Fitting a nanobody to a clostridial anti-sigma F factor antagonist

This site on the anti-sigma F factor antagonist from Clostridia mixes exposed leucines and isoleucines with serines and charged residues, spread over helices and loops. A binder has to cover the greasy parts without stranding polar groups away from water. The structures and binding outcomes here are all predictions, with no affinity measurements behind them.

Target sequence: MALQLEKRDRSLIAFIDGELDHHCAASIRETLDSAYQQAQIKNLILDFSKLTFMDSSGIGVIIGRYKMVQAGKGKMLITGISANVLRLLTLSGIHKIIPIVNNVETALKTV

Starting nanobody: DVQLQASGGGSVQAGGSLRLSCVASQNNIGNMLLGWYRQVPGSQRERVALIVQEYTFYAGSVEGRFTISRDNAKNSIYLQMNNLKPEDSAVYYCRAYDYNEYWGQGTQVTVSS

Predicted complex (target, then binder):
Amino acid sequence: MALQLEKRDRSLIAFIDGELDHHCAASIRETLDSAYQQAQIKNLILDFSKLTFMDSSGIGVIIGRYKMVQAGKGKMLITGISANVLRLLTLSGIHKIIPIVNNVETALKTV
Amino acid sequence: DVQLQASGGGSVQAGGSLRLSCVASQNNIGNMLLGWYRQVPGSQRERVALIVQEYTFYAGSVEGRFTISRDNAKNSIYLQMNNLKPEDSAVYYCRAYDYNEYWGQGTQVTVSS
Repeated sequence: MALQLEKRDRSLIAFIDGELDHHCAASIRETLDSAYQQAQIKNLILDFSKLTFMDSSGIGVIIGRYKMVQAGKGKMLITGISANVLRLLTLSGIHKIIPIVNNVETALKTV
Repeated sequence: DVQLQASGGGSVQAGGSLRLSCVASQNNIGNMLLGWYRQVPGSQRERVALIVQEYTFYAGSVEGRFTISRDNAKNSIYLQMNNLKPEDSAVYYCRAYDYNEYWGQGTQVTVSS
């Protein structure tokens, strides 16, 4: 599992490669929170194009970051999602509160 | 393979309370999507409540009256139902999901006016 971060304007972009599950959820949470709290960051984009698996711990990471971004009046988007992960997000209801778009370029135009 | 055993249903007058329980056969539900659903005859099951880690979500019709919780030590999921209304009458099912879908057998809740 690898996490790559980029900053573009006021948006933090997180590329998650591998699994987002109970094994790594706490580490990913801490890294995202630290990076998001930098000055001038407002929005969060999660790219799942290389994500291979996610469980409810991963859903918890997404919800907690949504609440953090919402508290700062930013926008949060998810990109690059597979059919299996989309089903998990749909059953959790996240698709109703966090926009899911095709790729990072589209997400950047939306923020 | 996870088996879910639901209990706690019954008959109650409007304004009353019931507590539903659901016991899982294995200690692996902590990483699953866990919820309660309900169904009246002739309709689809509808989601009533969902718990994801420390976060809870409710259908608008039950928000403020129902509380979902879990106890990992007892491998159990609960639904506390307060201020019950006749429209809450249904069979209630607990559910666990991890790309495999597991349902409890259901427990009947009947609320009389």

Numbering runs sequentially along each chain rather than by an antibody scheme, and residues are the nanobody's unless assigned to the target. The starting design served as the first lead.

The first step was N31→L + L50→P. In CDR1, N31 had hydrogen-bonded to target H22, S56 and S57, while in CDR2, L50 lay against target S92. Introduced into the current lead, the pair produced a loss in predicted binding. No reliable pose emerged, so lost hydrogen bonds and a proline-strained strand were only possibilities.

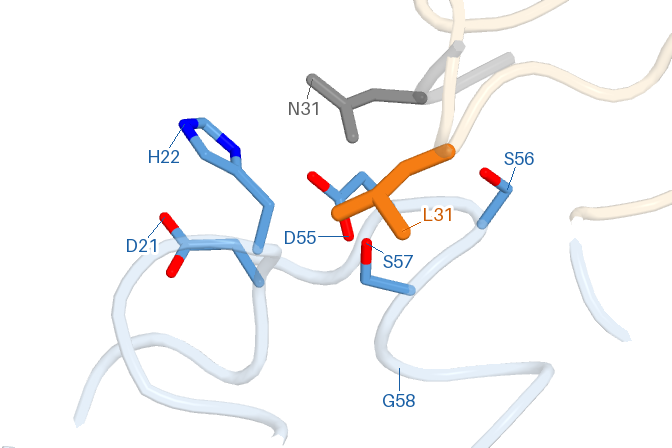
N31→L laid onto the earlier pose, with the old side chain gray, the new one orange, and target residues including H22, S56 and S57 blue. These views use one predicted model apiece and draw its polar contacts as dashes; the description keeps to bonds found in a majority of the models.

Next came L33→V + Y99→H. L33 had touched target L88, L91 and S92, and Y99, in CDR3, met target F53, N84 and L88 and hydrogen-bonded to the backbone of target M54. After these changes, computed affinity was much lower. The complex could not be modelled confidently, but both replacements plausibly offered the leucines less nonpolar surface.

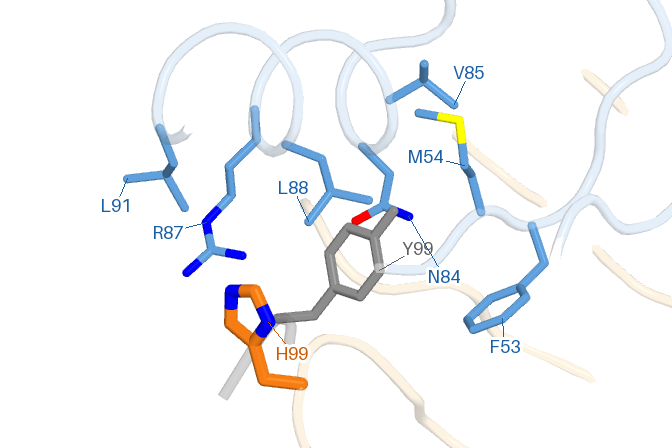
Y99→H beside target F53, M54, N84 and L88.

Y97→F removed the hydroxyl from a CDR3 ring that had hydrogen-bonded to target R87 and leaned on target L88 and L91. Relative to the current lead, this strengthened the modelled association, and it was kept. F97 touched only target L91, L33 shifted toward target S56 and I59, and Y99 gained a backbone hydrogen bond with target R87. A wholly nonpolar ring apparently suited this leucine-rich helix better.

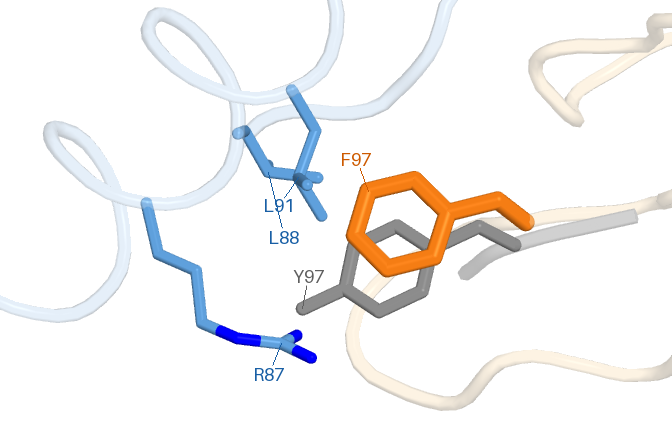
Y97→F beside target R87, L88 and L91.

L50→E put a carboxylate where leucine had rested on target S92. Carrying it, the nanobody was expected to bind far more weakly than the current lead. There was no dependable pose, though partly burying a charge would be costly.

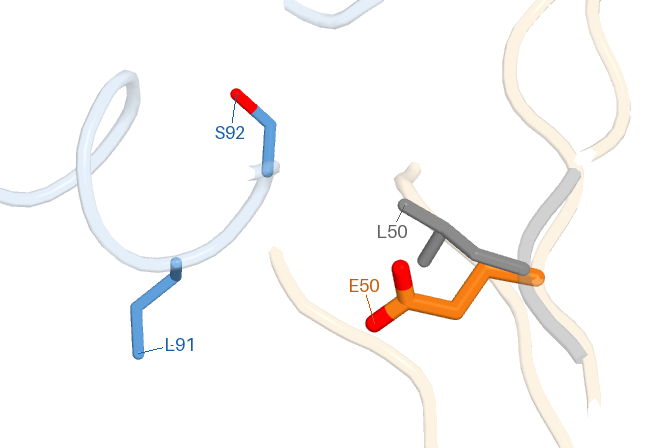
L50→E laid onto the earlier pose, near target L91 and S92.

In N31→H + Y99→F, the asparagine had contacted target H22, D55 and S56, and the tyrosine still bonded to the backbone of target M54. Introduced into the current lead, they produced a large predicted gain in binding, and both were carried forward. H31 kept target H22 and the backbone bonds with target S56. F99 gave up its hydrogen bonds but nestled among target T52, F53, M54, N84, V85 and L88. Losing the hydroxyl may have let the ring seat better, although the two changes could not be credited separately.

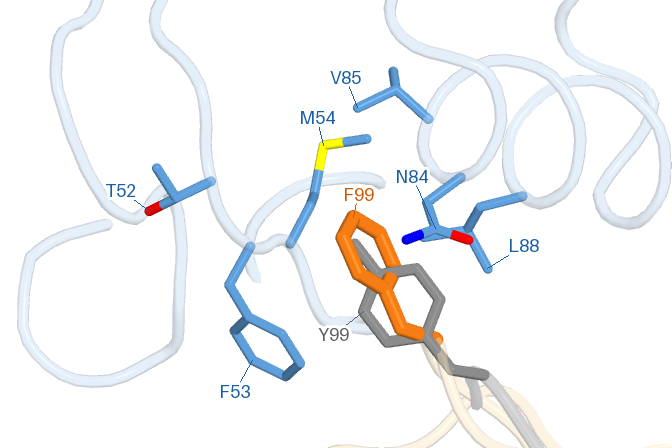
Y99→F among target T52, F53, M54, N84, V85 and L88.

L33→A + Q53→S shortened two side chains. L33 had spanned target S56, I59, L88 and S92, while Q53, in CDR2, hydrogen-bonded to target S56 and touched target S57. Afterward, predicted affinity was lower. A33 only grazed target S56, with which S53 made a backbone hydrogen bond. Lost leucine packing seemed the likelier cause.

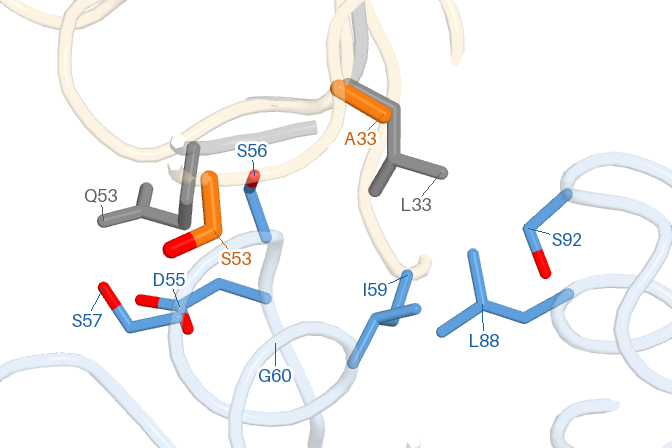
L33→A + Q53→S near target S56, I59, L88 and S92.

F99→V replaced the ring lodged between the target's F53 loop and L88 helix. Relative to the current lead, it greatly weakened the computed association. Valine reached only target F53, and neighboring D98 lost target F53 and D55. Hydrophobicity without the ring's reach was apparently not enough.

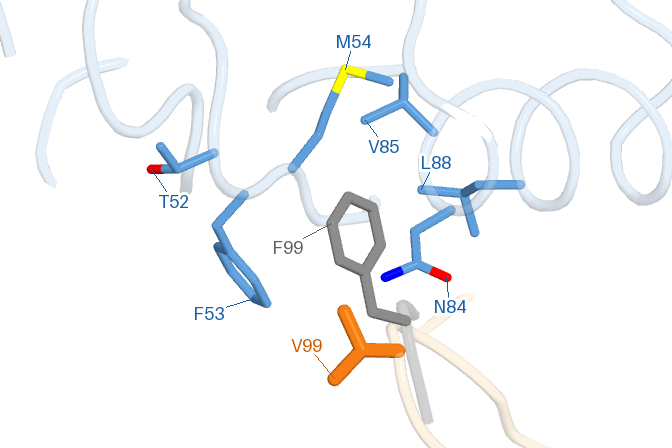
F99→V among target F53, M54, V85 and L88.

The next step, L33→I + F57→Y, altered the leucine bridging target S56, I59, L88 and S92 and a CDR2 ring resting on target I63. Carrying both, the nanobody was predicted to be a much weaker binder. I33 retained only target S56 and L88, and Y57 scarcely reached target I63. Either branching near the backbone or the added hydroxyl could have spoiled the fit.

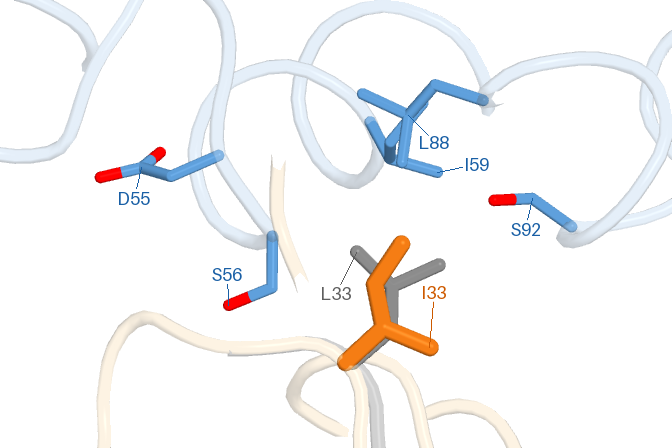
L33→I near target S56, I59, L88 and S92.

F97→Q put an amide in place of a ring that by then covered target L88 and L91. In the current lead, it produced a large loss in modelled binding. Q97 held only target L91, and L33 lost target I59 and S92. Like the earlier tyrosine, glutamine may have been too polar for these leucines.

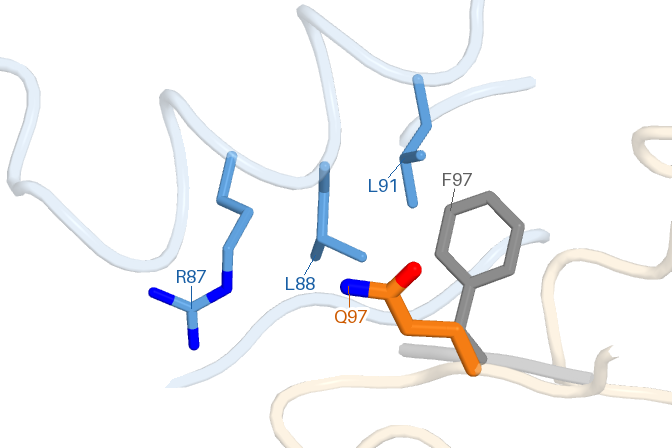
F97→Q beside target R87, L88 and L91.

V52→I + Q53→S changed adjacent CDR2 residues, the valine touching target S56 and I59 and the glutamine target S56 and S57. After this step, predicted affinity was higher, and the pair joined the current lead. I52 reached target I59, I63 and S92, while S53 made a backbone hydrogen bond with target S56. The extra carbon plausibly filled space against the target's isoleucines, but neither change was tested alone.

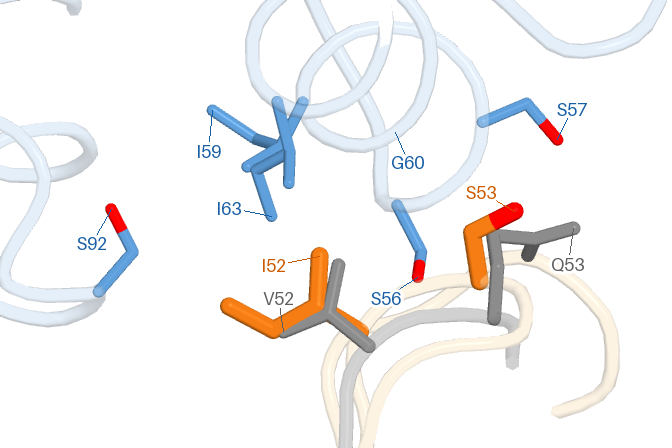
V52→I + Q53→S near target S56, I59, I63 and S92.

Then came M32→S + D98→Y. M32, in CDR1, had merely brushed target S56, whereas D98, in CDR3, lay against target F53 and D55. Relative to the current lead, the pair sharply weakened the predicted association. With no trustworthy pose, the contacts offered no explanation.

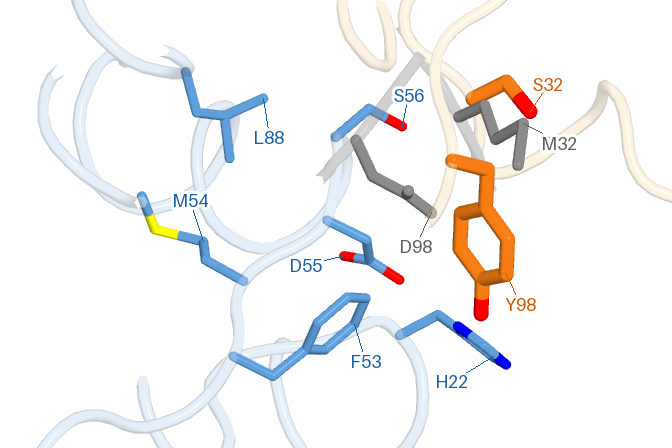
M32→S + D98→Y near target F53, D55 and S56.

H31→I replaced a residue that sat against target H22 and bonded backbone to backbone with target S56. Carrying isoleucine, the nanobody was expected to bind much more weakly. I31 kept those contacts and added target D55, but S53 lost its hydrogen bond, D98 lost target F53, and F99 lost target T52. The branched side chain may have nudged the other loops out of place.

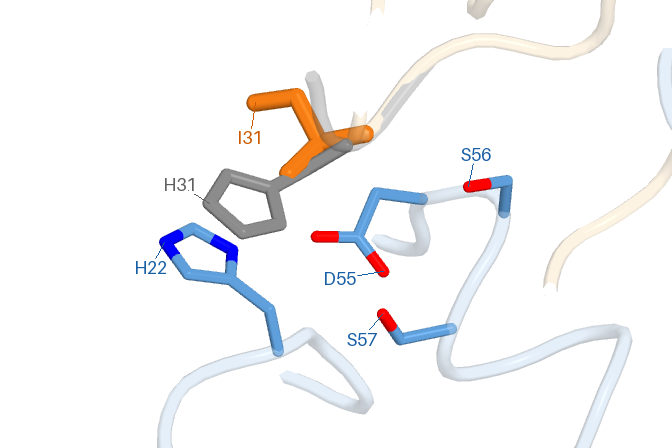
H31→I beside target H22, D55, S56 and S57.

D98→F + E101→R removed two CDR3 acids, one lying on target F53 and D55, the other salt-bridged to target R87. Introduced together, they produced a large loss in computed binding. No convincing pose was found. Repulsion between arginines was a reasonable suspect, though this was also the second setback involving an aromatic at position 98.

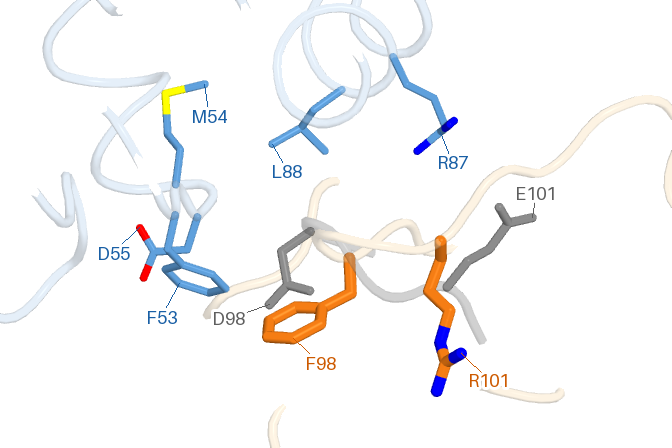
D98→F + E101→R near target F53, D55 and R87.

L50→S shrank the side chain covering target S92. After this change, predicted affinity was far lower, and the binder could not be placed reliably. Since neutral serine fared badly, as glutamate had, leucine's nonpolar bulk probably mattered.

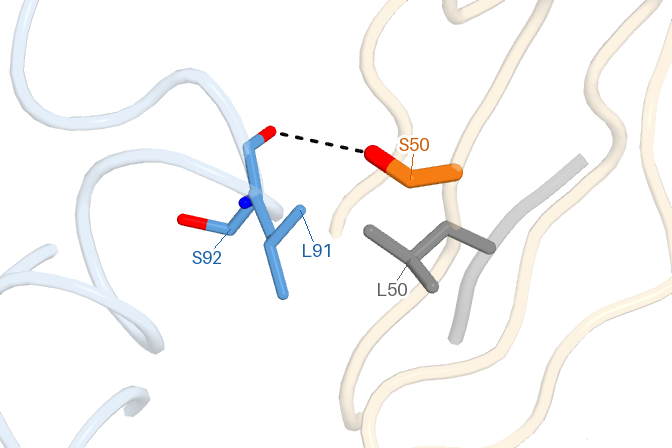
L50→S near target L91 and S92.

R95→W replaced a CDR3 arginine that touched target L91 and sat near the like charge of target R87. Relative to the current lead, it greatly weakened the modelled association. W95 still met target L91, but S53 lost its hydrogen bond, D98 lost target F53, and F99 lost target T52. Accommodating the rigid indole may have cost more than relieving the repulsion gained.

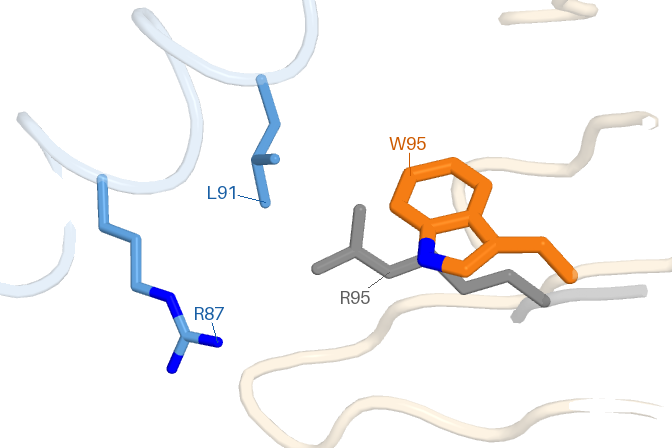
R95→W beside target R87 and L91.

S53→L enlarged a residue that made a backbone hydrogen bond with target S56. Carrying it, the nanobody was predicted to be far weaker than the current lead. Its pose was uncertain, but a greasy branch may fit poorly beside target serines that had accepted glutamine or serine.

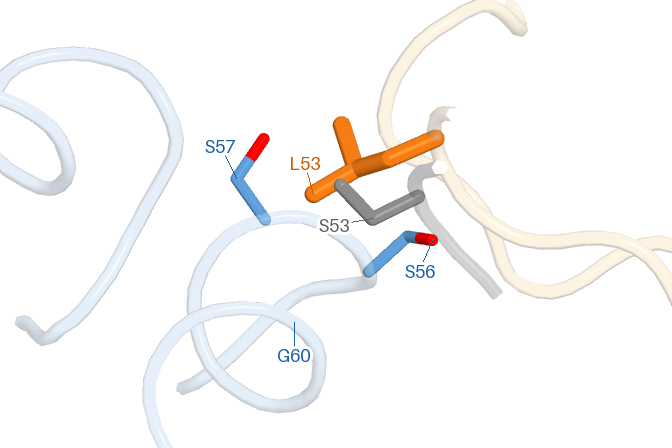
S53→L laid onto the earlier pose, near target S56, S57 and G60.

The best design overall combined N31→H + V52→I + Q53→S + Y97→F + Y99→F. It was predicted to bind far better than the start, through a confidently modelled interface.

Final sequence: DVQLQASGGGSVQAGGSLRLSCVASQNNIGHMLLGWYRQVPGSQRERVALIISEYTFYAGSVEGRFTISRDNAKNSIYLQMNNLKPEDSAVYYCRAFDFNEYWGQGTQVTVSS

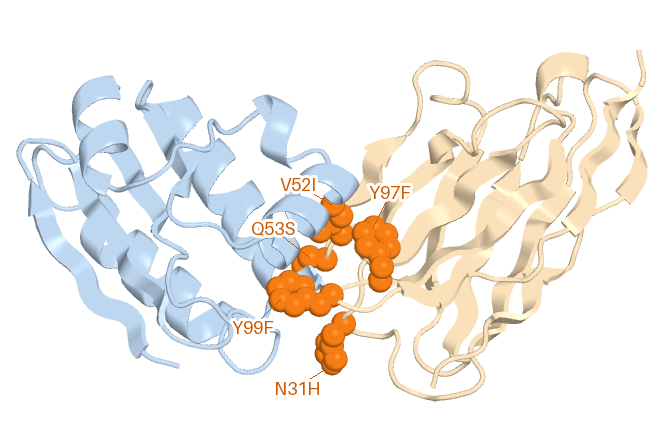
The final complex, with the target pale blue, the binder pale orange and the changed side chains as orange spheres.

For this target, the predictions favor a closely fitted hydrophobic center: phenylalanine at 99 between the target's F53 loop and L88 helix, another at 97 over target L88 and L91, leucines at 33 and 50 around target S92, and isoleucine at 52 against target I59 and I63. The rings of Y55 and F57 also cover target I63, though Y55 was never varied.

Around that center they favor polar residues, with H31 beside target H22, S53 beside target S56, and R95, D98 and the salt-bridging E101 retained. They disfavor a small side chain at 99, polar ones at 50 or 97, and branched or bulky hydrophobes at 31, 53 or 95. The preferences at 33, 52, 57, 98 and 101 are less certain, because they rest on paired changes.